# Mutating a minibinder against a DUF488 domain-containing protein

The target is a bacterial DUF488 domain-containing protein.

Target sequence: MARRRHAIHLKRAYAAAAPEDGQRLLIDALWPRGVSKEALQAEAWLKGLAPSTALRTWFGHDPARWEAFRERYFAELEANPQAVAELRAYLDRGAVTLLYGARDETHNNAVALRQWLQSKPASGRR

Starting binder sequence: PPELFRAAFEGGTEEEQEERLFEAMERAQDALMKRDDEEHERRRDELWDNYEEALAEIRRRAAQ

Predicted starting complex, target first:
């Protein structure tokens, strides 16, 4: 049986959990406002994948800064292989859903993280 | 601002104050997330309200 790349879904933390979400992983530095542990159903809180405080503050969700944010965030991911390895261990087991709090569903850390992951081999084997 | 967030306002630029505020929020949430009961949920909501008020105050001061 050929190995498959598992899907990487994105979902706002405020949207309802569904069985098709697979492994639900929170990748923000902060726990989302008003969401209980029961509602979020995060299998893990992978805070090490969040952008640094300085990068997040500088970005401020400003779309004009999106391309520069992506470049800086990708560099932070490259510099944090331990956090990335933790996420890849989940991906090796099955599909994941990256949970994020941002209102902008186009320009946020979860979008950038998925783009970065998809630009890399899922594993060292095909 | 609540005592928890007071240090964020002590000097520095608006950006530095927002960074300190965010880091204080992270620490406060870490402490609260060790418990999972109704009081914990209410305190998380209150913490968020206090954080948002402090953030708004930092920004108001910077705009003066």
């Amino acid at each position: 049986m050929a190995r498959r790349r598992h899907a990487i879904h994105l979902k706002r933390a405020y949207a309802a959990a569904a069985p098709e979400d697979g492994q639900r992983l929170l990748i923000d530095a902060l726990w989302p406002r008003g969401v209980s542990k029961e509602a979020l159903q995060a299998e893990a809180w992978l805070k090490g994948l969040a952008p640094s405080t300085a990068l997040r503050t500088w970005f401020g969700h400003d779309p004009a800064r999106w391309e520069a944010f992506r470049e800086r965030y990708f560099a932070e991911l490259e510099a944090n292989p331990q956090a990335v390895a933790e996420l890849r261990a989940y991906l090796d087991r099955g599909a994941v859903t990256l949970l994020y709090g941002a209102r902008d569903e186009t320009h946020n850390n979860a979008v950038a993280l998925r783009q970065w992951l998809q630009s890399k081999p899922a594993s060292g084997r095909r | 601002p609540p005592e928890l967030f007071r240090a964020a306002f002590e000097g520095g630029t608006e950006e530095e104050q927002e960074e300190r505020l965010f880091e204080a929020m992270e620490r406060a949430q870490d402490a609260l997330m060790k418990r999972d009961d109704e009081e914990h949920e209410r305190r998380r909501d209150e913490l968020w309200d206090n954080y948002e008020e402090a953030l708004a105050e930092i920004r108001r001061r910077a705009a003066q």

All structures and binding outcomes described here are computed predictions, not experimental measurements.

## Design 1: E23W and D30T

If E23W and D30T are introduced, binding is predicted to weaken. Binder Trp23 rests against target Thr53, as the glutamate does. Binder Asp30 forms a salt bridge with target Lys47, whereas neutral Thr30 offers only a hydrogen bond. The missing charge pair is a plausible cause, though the bulky tryptophan may contribute. The starting design remains the running best.

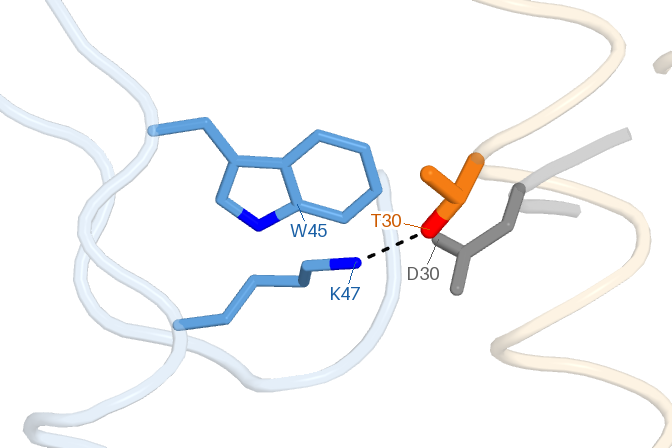
D30T near target Trp45 and Lys47, with the old side chain in gray, the new one in orange and target residues in blue. Dashes in these pictures mark polar contacts in a single prediction; a bond that most other predictions lack is treated as absent in the text.

## Design 2: E26Q and D49N

Assuming the binder acquires E26Q and D49N, the complex is expected to be far less stable. In the running best, Glu26 lies against target Ala29 and Leu30, and Asp49 pairs with target Arg33. The amides preserve size but remove charge, and the variant cannot be placed reliably on the target. Losing the salt bridge to Arg33 may be responsible, but neither mutation is tested alone.

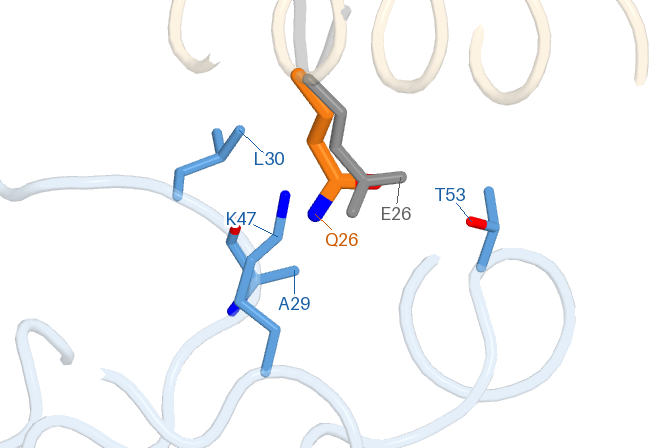
E26Q laid onto the earlier pose, beside target Ala29, Leu30, Lys47 and Thr53.

## Design 3: F22Q and E41T

The variant with F22Q and E41T should, by prediction, bind much less tightly than the running best. Binder Phe22 fits against target Ala29, Leu30, Thr53 and Arg56. Gln22 hydrogen-bonds to target Arg56 and Thr57 but leaves Ala29 and Leu30. Binder position 41 gives up only a glancing contact with target Ser36, which suggests that the main cost is replacing nonpolar packing with polar bonds at position 22.

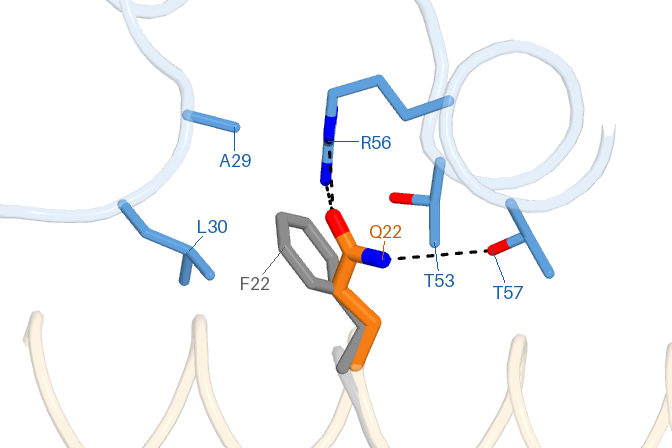
F22Q among target Ala29, Leu30, Thr53, Arg56 and Thr57.

## Design 4: F22H, D37T and W48F

The predicted effect of F22H, D37T and W48F is a large reduction in binding. Binder Trp48 lies along target Leu30, Pro32 and Arg33 and hydrogen-bonds to the backbone of target Trp31. Phenylalanine lacks the ring NH for that bond, while histidine makes binder position 22 smaller and more polar. Binder Asp37 has no lasting target contact, so the aromatic mutations are the likelier causes, although no dependable bound structure emerges.

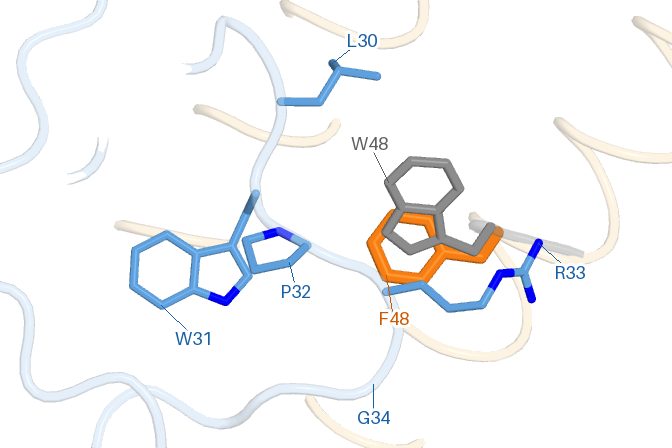
W48F laid onto the earlier pose, with target Leu30 through Gly34.

## Design 5: E19K

The computed outcome of E19K is no real change in binding. Binder Glu19 touches target Thr53, Ala54 and Thr57, and lysine keeps the contacts with Thr53 and Ala54. Tolerance of a charge reversal suggests that this patch mainly engages the carbon portion of the side chain. The mutation is not carried forward.

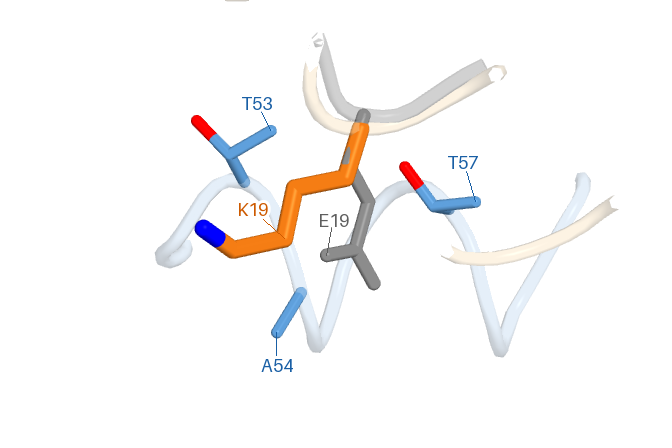
E19K beside target Thr53, Ala54 and Thr57.

## Design 6: M33V, W48Y and D49W

If M33V, W48Y and D49W are introduced, the prediction is severe impairment. Binder Met33 reaches target Trp31, Lys37 and Trp45, a span that valine is probably too short to cover. Tyrosine cannot reproduce the hydrogen-bond geometry of binder Trp48, and Trp49 cannot form a salt bridge with target Arg33. The variant's placement is uncertain, and any of these changes could be responsible.

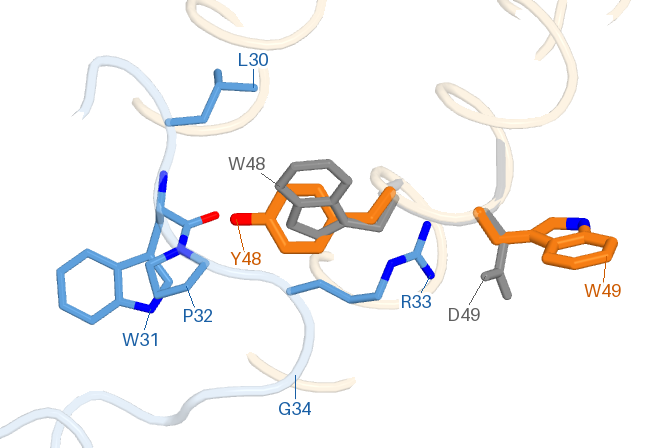
W48Y and D49W laid onto the earlier pose, with target Leu30 through Gly34.

## Design 7: M33Y, D36Y and W48Y

With M33Y, D36Y and W48Y in the binder, the modelled complex is much less stable. Binder Met33 and Asp36 both lie against target Lys37, and rigid rings here may crowd that region. The binder also loses Trp48 again. No convincing arrangement of the complex results, so crowding cannot be distinguished from loss of the tryptophan.

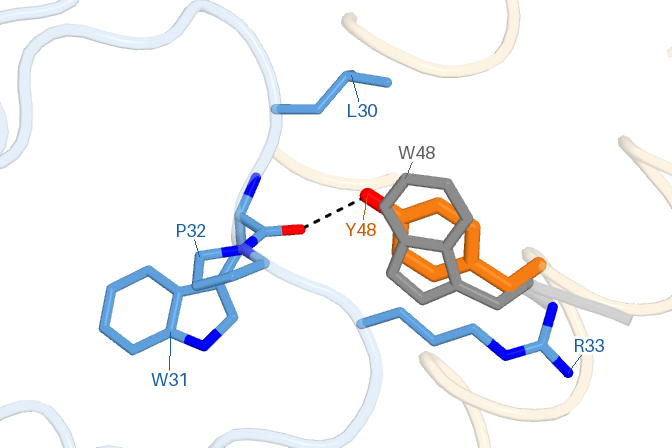
W48Y with target Leu30, Trp31, Pro32 and Arg33.

## Design 8: E18L, E23T and W48E

The variant carrying E18L, E23T and W48E is expected to bind far less tightly than the running best. Before mutation, binder Glu18 only grazes target Thr57, and Glu23 leans on target Thr53. W48E is chemically the most drastic change, putting a carboxylate where a broad ring covers target Leu30 and Pro32. It is the leading suspect, though there is no reliable structure to inspect.

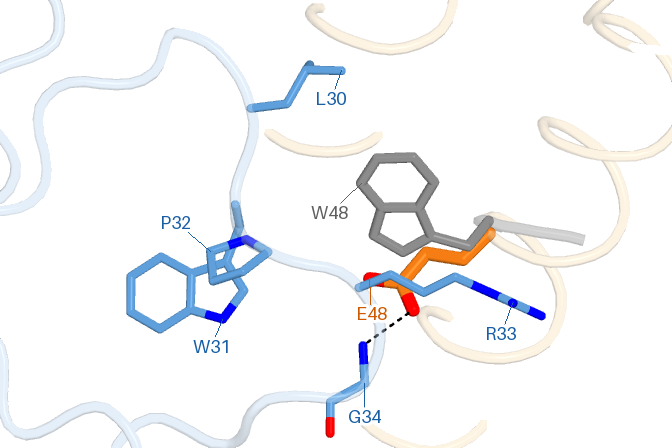
W48E with target Leu30 through Gly34.

## Design 9: E19I

Judged against the running best, the predicted effect of E19I is an improvement. Binder Ile19 meets the same target residues as the glutamate: Thr53, Ala54 and Thr57. Each bears a methyl group, so a branched hydrocarbon probably suits them better than a charged side chain that must stay hydrated. This reading also fits the similar results for glutamate and lysine. The E19I variant becomes the running best.

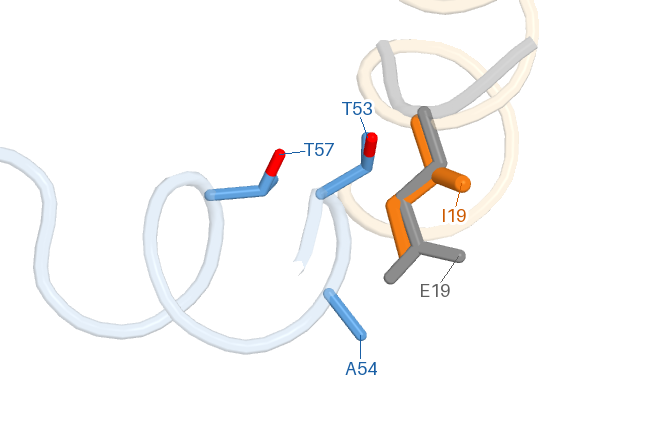
E19I beside target Thr53, Ala54 and Thr57.

## Design 10: E15K

The outcome of E15K is a predicted loss of binding strength. Binder Glu15 brushes target Ala54, Thr57 and Trp58, while Lys15 brushes only Thr57. Such faint contacts do not readily explain the result. Glu15 is retained.

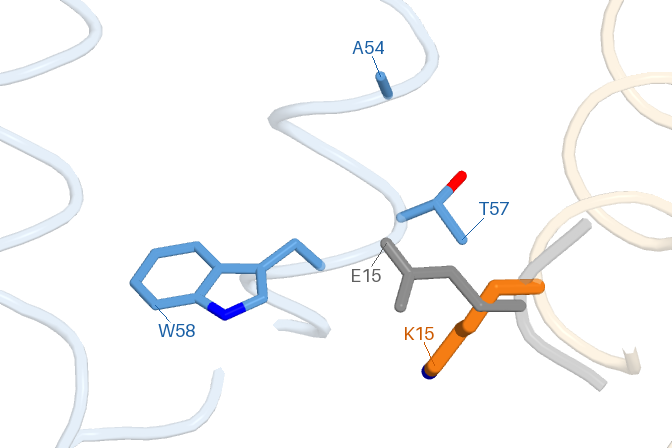
E15K near target Ala54, Thr57 and Trp58.

## Design 11: E26T and Q29N

If E26T and Q29N are introduced, binding is expected to improve. In the running best, Glu26 touches target Leu30 and forms a salt bridge with target Lys47; Thr26 keeps only the Leu30 contact. Binder Asn29 no longer nestles against target Trp31, but still touches Leu30 and hydrogen-bonds to the Trp31 backbone.

Elsewhere, binder Asp45 gains a salt bridge and a backbone hydrogen bond with target Arg33. The shorter side chains may let the binder settle differently, although neither can take the credit alone. Both join Ile19 in the running best.

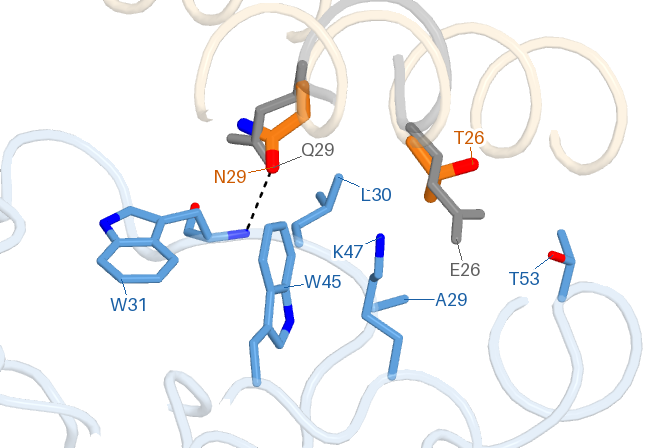
Q29N and E26T with target Ala29, Leu30, Trp31, Trp45, Lys47 and Thr53.

## Design 12: F22H and D36E

Assuming the binder acquires F22H and D36E, the complex is predicted to be far less stable. Histidine retains a ring at binder position 22 but is a more polar partner for target Ala29 and Leu30. Binder Asp36 already sits near the like charge of target Glu38, and a longer acid could add repulsion. The bound arrangement is unresolved, but the result agrees with the earlier designs lacking Phe22.

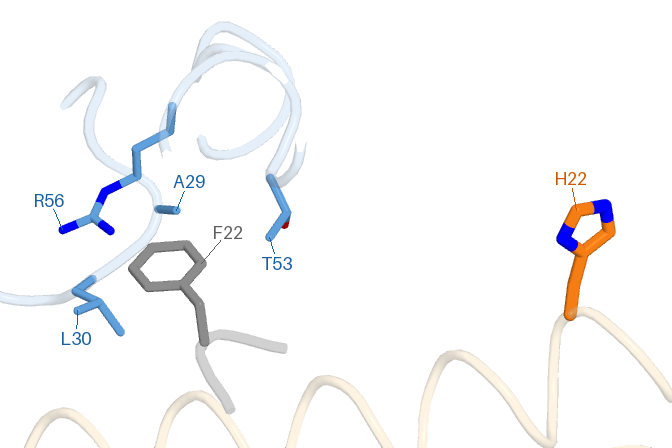
F22H laid onto the earlier pose, with target Ala29, Leu30, Thr53 and Arg56.

## Design 13: E18I, I19E and N29Q

The variant with E18I, I19E and N29Q is predicted to bind less tightly than the running best. Binder Ile18 makes firmer contact with target Thr57, and Gln29 again lies against target Trp31, but binder Asp45 loses its bonds to target Arg33. Because I19E reverses a mutation that helps on its own, it probably explains at least part of the decline. The variant is set aside.

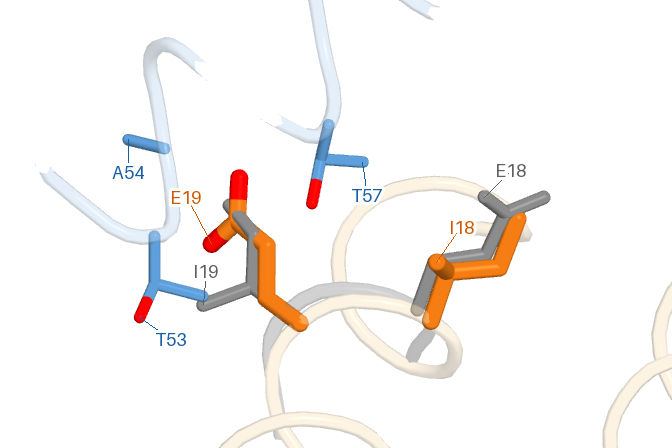
I19E and E18I beside target Thr53, Ala54 and Thr57.

## Design 14: E53A

The computed effect of E53A on binding is neutral. Neither glutamate nor alanine at binder position 53, in the third helix, makes a persistent contact with the target, so there is apparently little to gain or lose. The running best is unchanged.

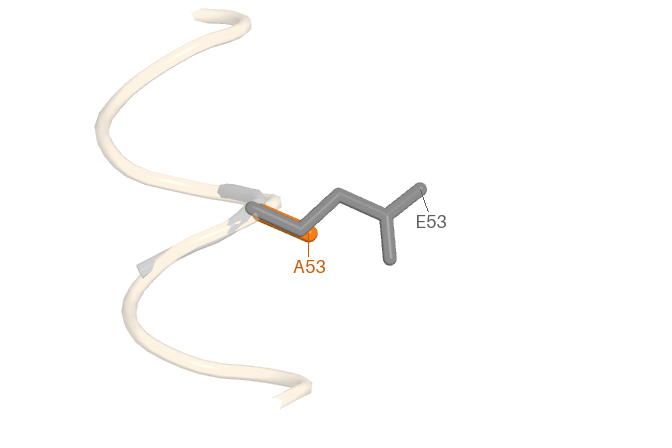
E53A, with no target residue close enough to be drawn.

## Design 15: E23L

The predicted outcome of E23L is essentially unchanged binding. Binder Leu23 rests on target Thr53 just as the glutamate does, while binder Asp36 slips away from target Lys37. A hydrophobic replacement brings no evident benefit here, unlike at position 19, perhaps because it covers less of the target. Glu23 stays.

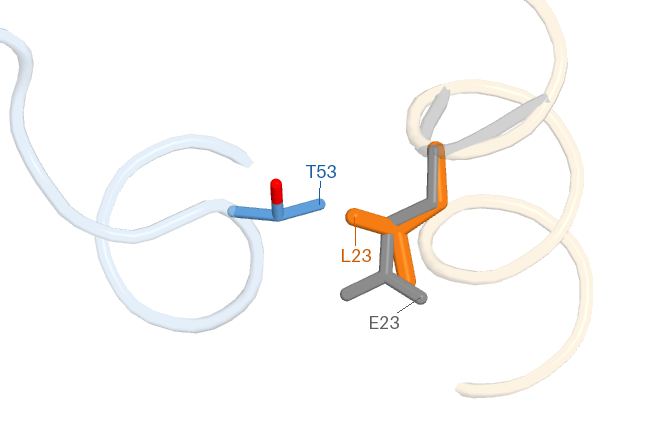
E23L beside target Thr53.

## Design 16: N29Q, E41R and E52R

If N29Q, E41R and E52R are introduced, the prediction is stronger binding. Binder Gln29 regains its packing against target Trp31 and keeps the backbone hydrogen bond. Binder Arg41 settles against target Ser36, which the glutamate only skims. Binder Asp36 and Asp45 gain hydrogen bonds to the target backbone at Lys37 and Gly34, respectively.

There are apparent costs too. Binder Arg52 replaces a salt bridge to target Arg33 with a nearby like charge, and Asp45 now touches Arg33 without its former bonds to it. The gains seem to outweigh these losses, but that does not show that each mutation helps. All three enter the running best.

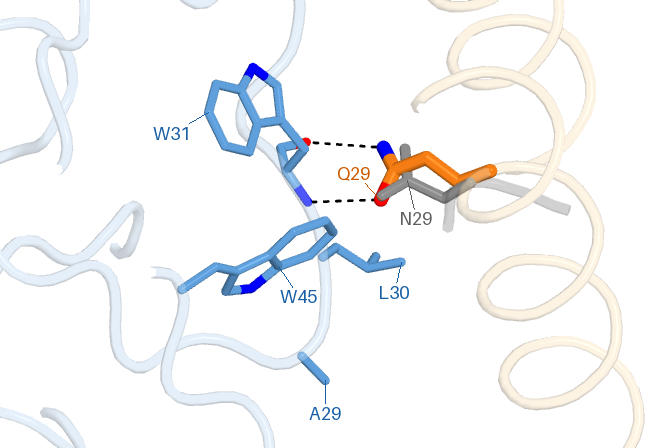
N29Q with target Ala29, Leu30, Trp31 and Trp45.

## Design 17: I19P, E23P and D45H

Once the binder acquires I19P, E23P and D45H, the complex is expected to be much less stable. Ile19 and Glu23 both face target Thr53 from the binder's second helix. Proline lacks the backbone NH needed for helical hydrogen bonding, so these mutations probably distort that helix. Binder His45 may also forfeit the bond to target Gly34. No trustworthy structure is obtained, and the running best stands.

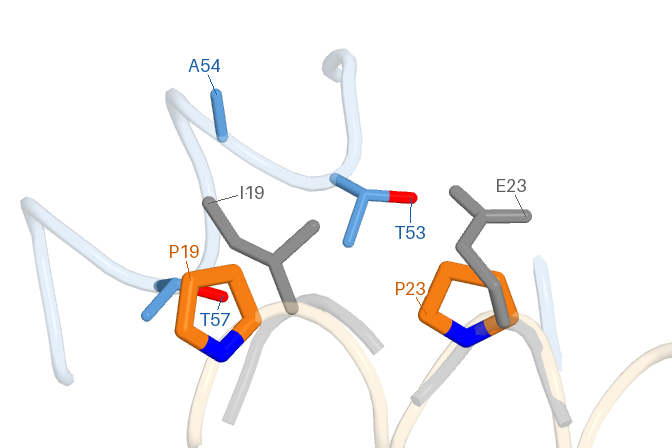
I19P and E23P laid onto the earlier pose, with target Thr53, Ala54 and Thr57.

## Design 18: D30L and D49G

The variant with D30L and D49G is predicted to bind far more weakly than the running best. It removes the salt bridges from binder Asp30 to target Lys47 and from binder Asp49 to target Arg33. The binder adopts a different pose, with its Leu30 against target Leu46, Glu86 and Tyr90 and its Gly49 making no sustained contact. The charge pairs may help orient the binder, and glycine may also loosen its third helix. Neither mutation is kept.

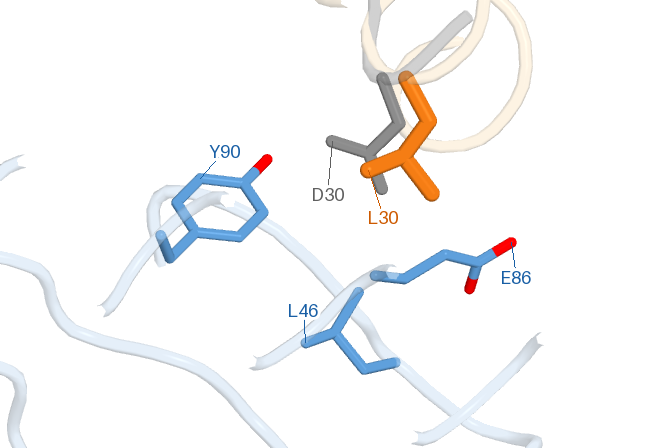
D30L with the old binder laid onto the new pose, near target Leu46, Glu86 and Tyr90.

## The final design

Design 16 is the best overall, with a confidently modelled interface and far better predicted binding than the start. It differs from the start by E19I, E26T, E41R and E52R, position 29 having returned to glutamine.

Final binder sequence: PPELFRAAFEGGTEEEQEIRLFEAMTRAQDALMKRDDEEHRRRRDELWDNYREALAEIRRRAAQ

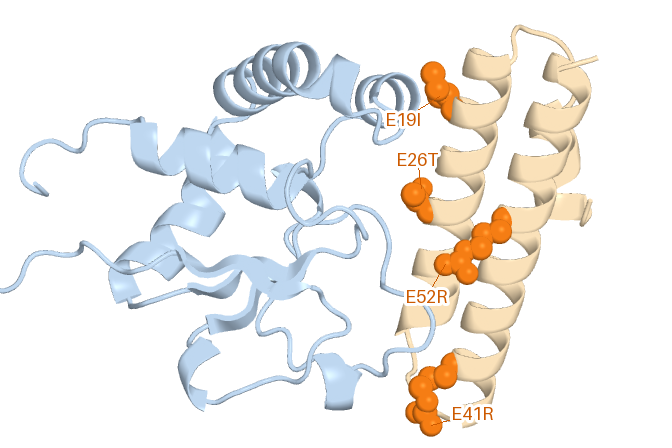
The whole final complex, with the target in pale blue, the binder in pale orange and the side chains that differ from the start as orange spheres.

## What this target wants from a binder

The predictions favor large aromatic side chains around target Leu30. Binder Phe22 supplies nonpolar packing, and Trp48 combines packing with a hydrogen bond to the backbone of target Trp31. Every design replacing either fares far worse, although each carries other mutations as well. The clearest isolated preference is for isoleucine over glutamate at binder position 19, facing target Thr53, Ala54 and Thr57.

Around this core, the favored binders keep Asp30 and Asp49 opposite target Lys47 and Arg33, a flexible Met33 against target Trp31, Lys37 and Trp45, and an amide at position 29 that bonds to the target backbone. Binder Thr26, Arg41 and Arg52 are supported only as parts of combinations. Binder position 23 tolerates leucine, and position 53 tolerates alanine.

The predictions argue against smaller or more polar replacements for binder Phe22 and Trp48, removal of the negative charges at positions 30 and 49, lysine at position 15, and prolines within the second helix.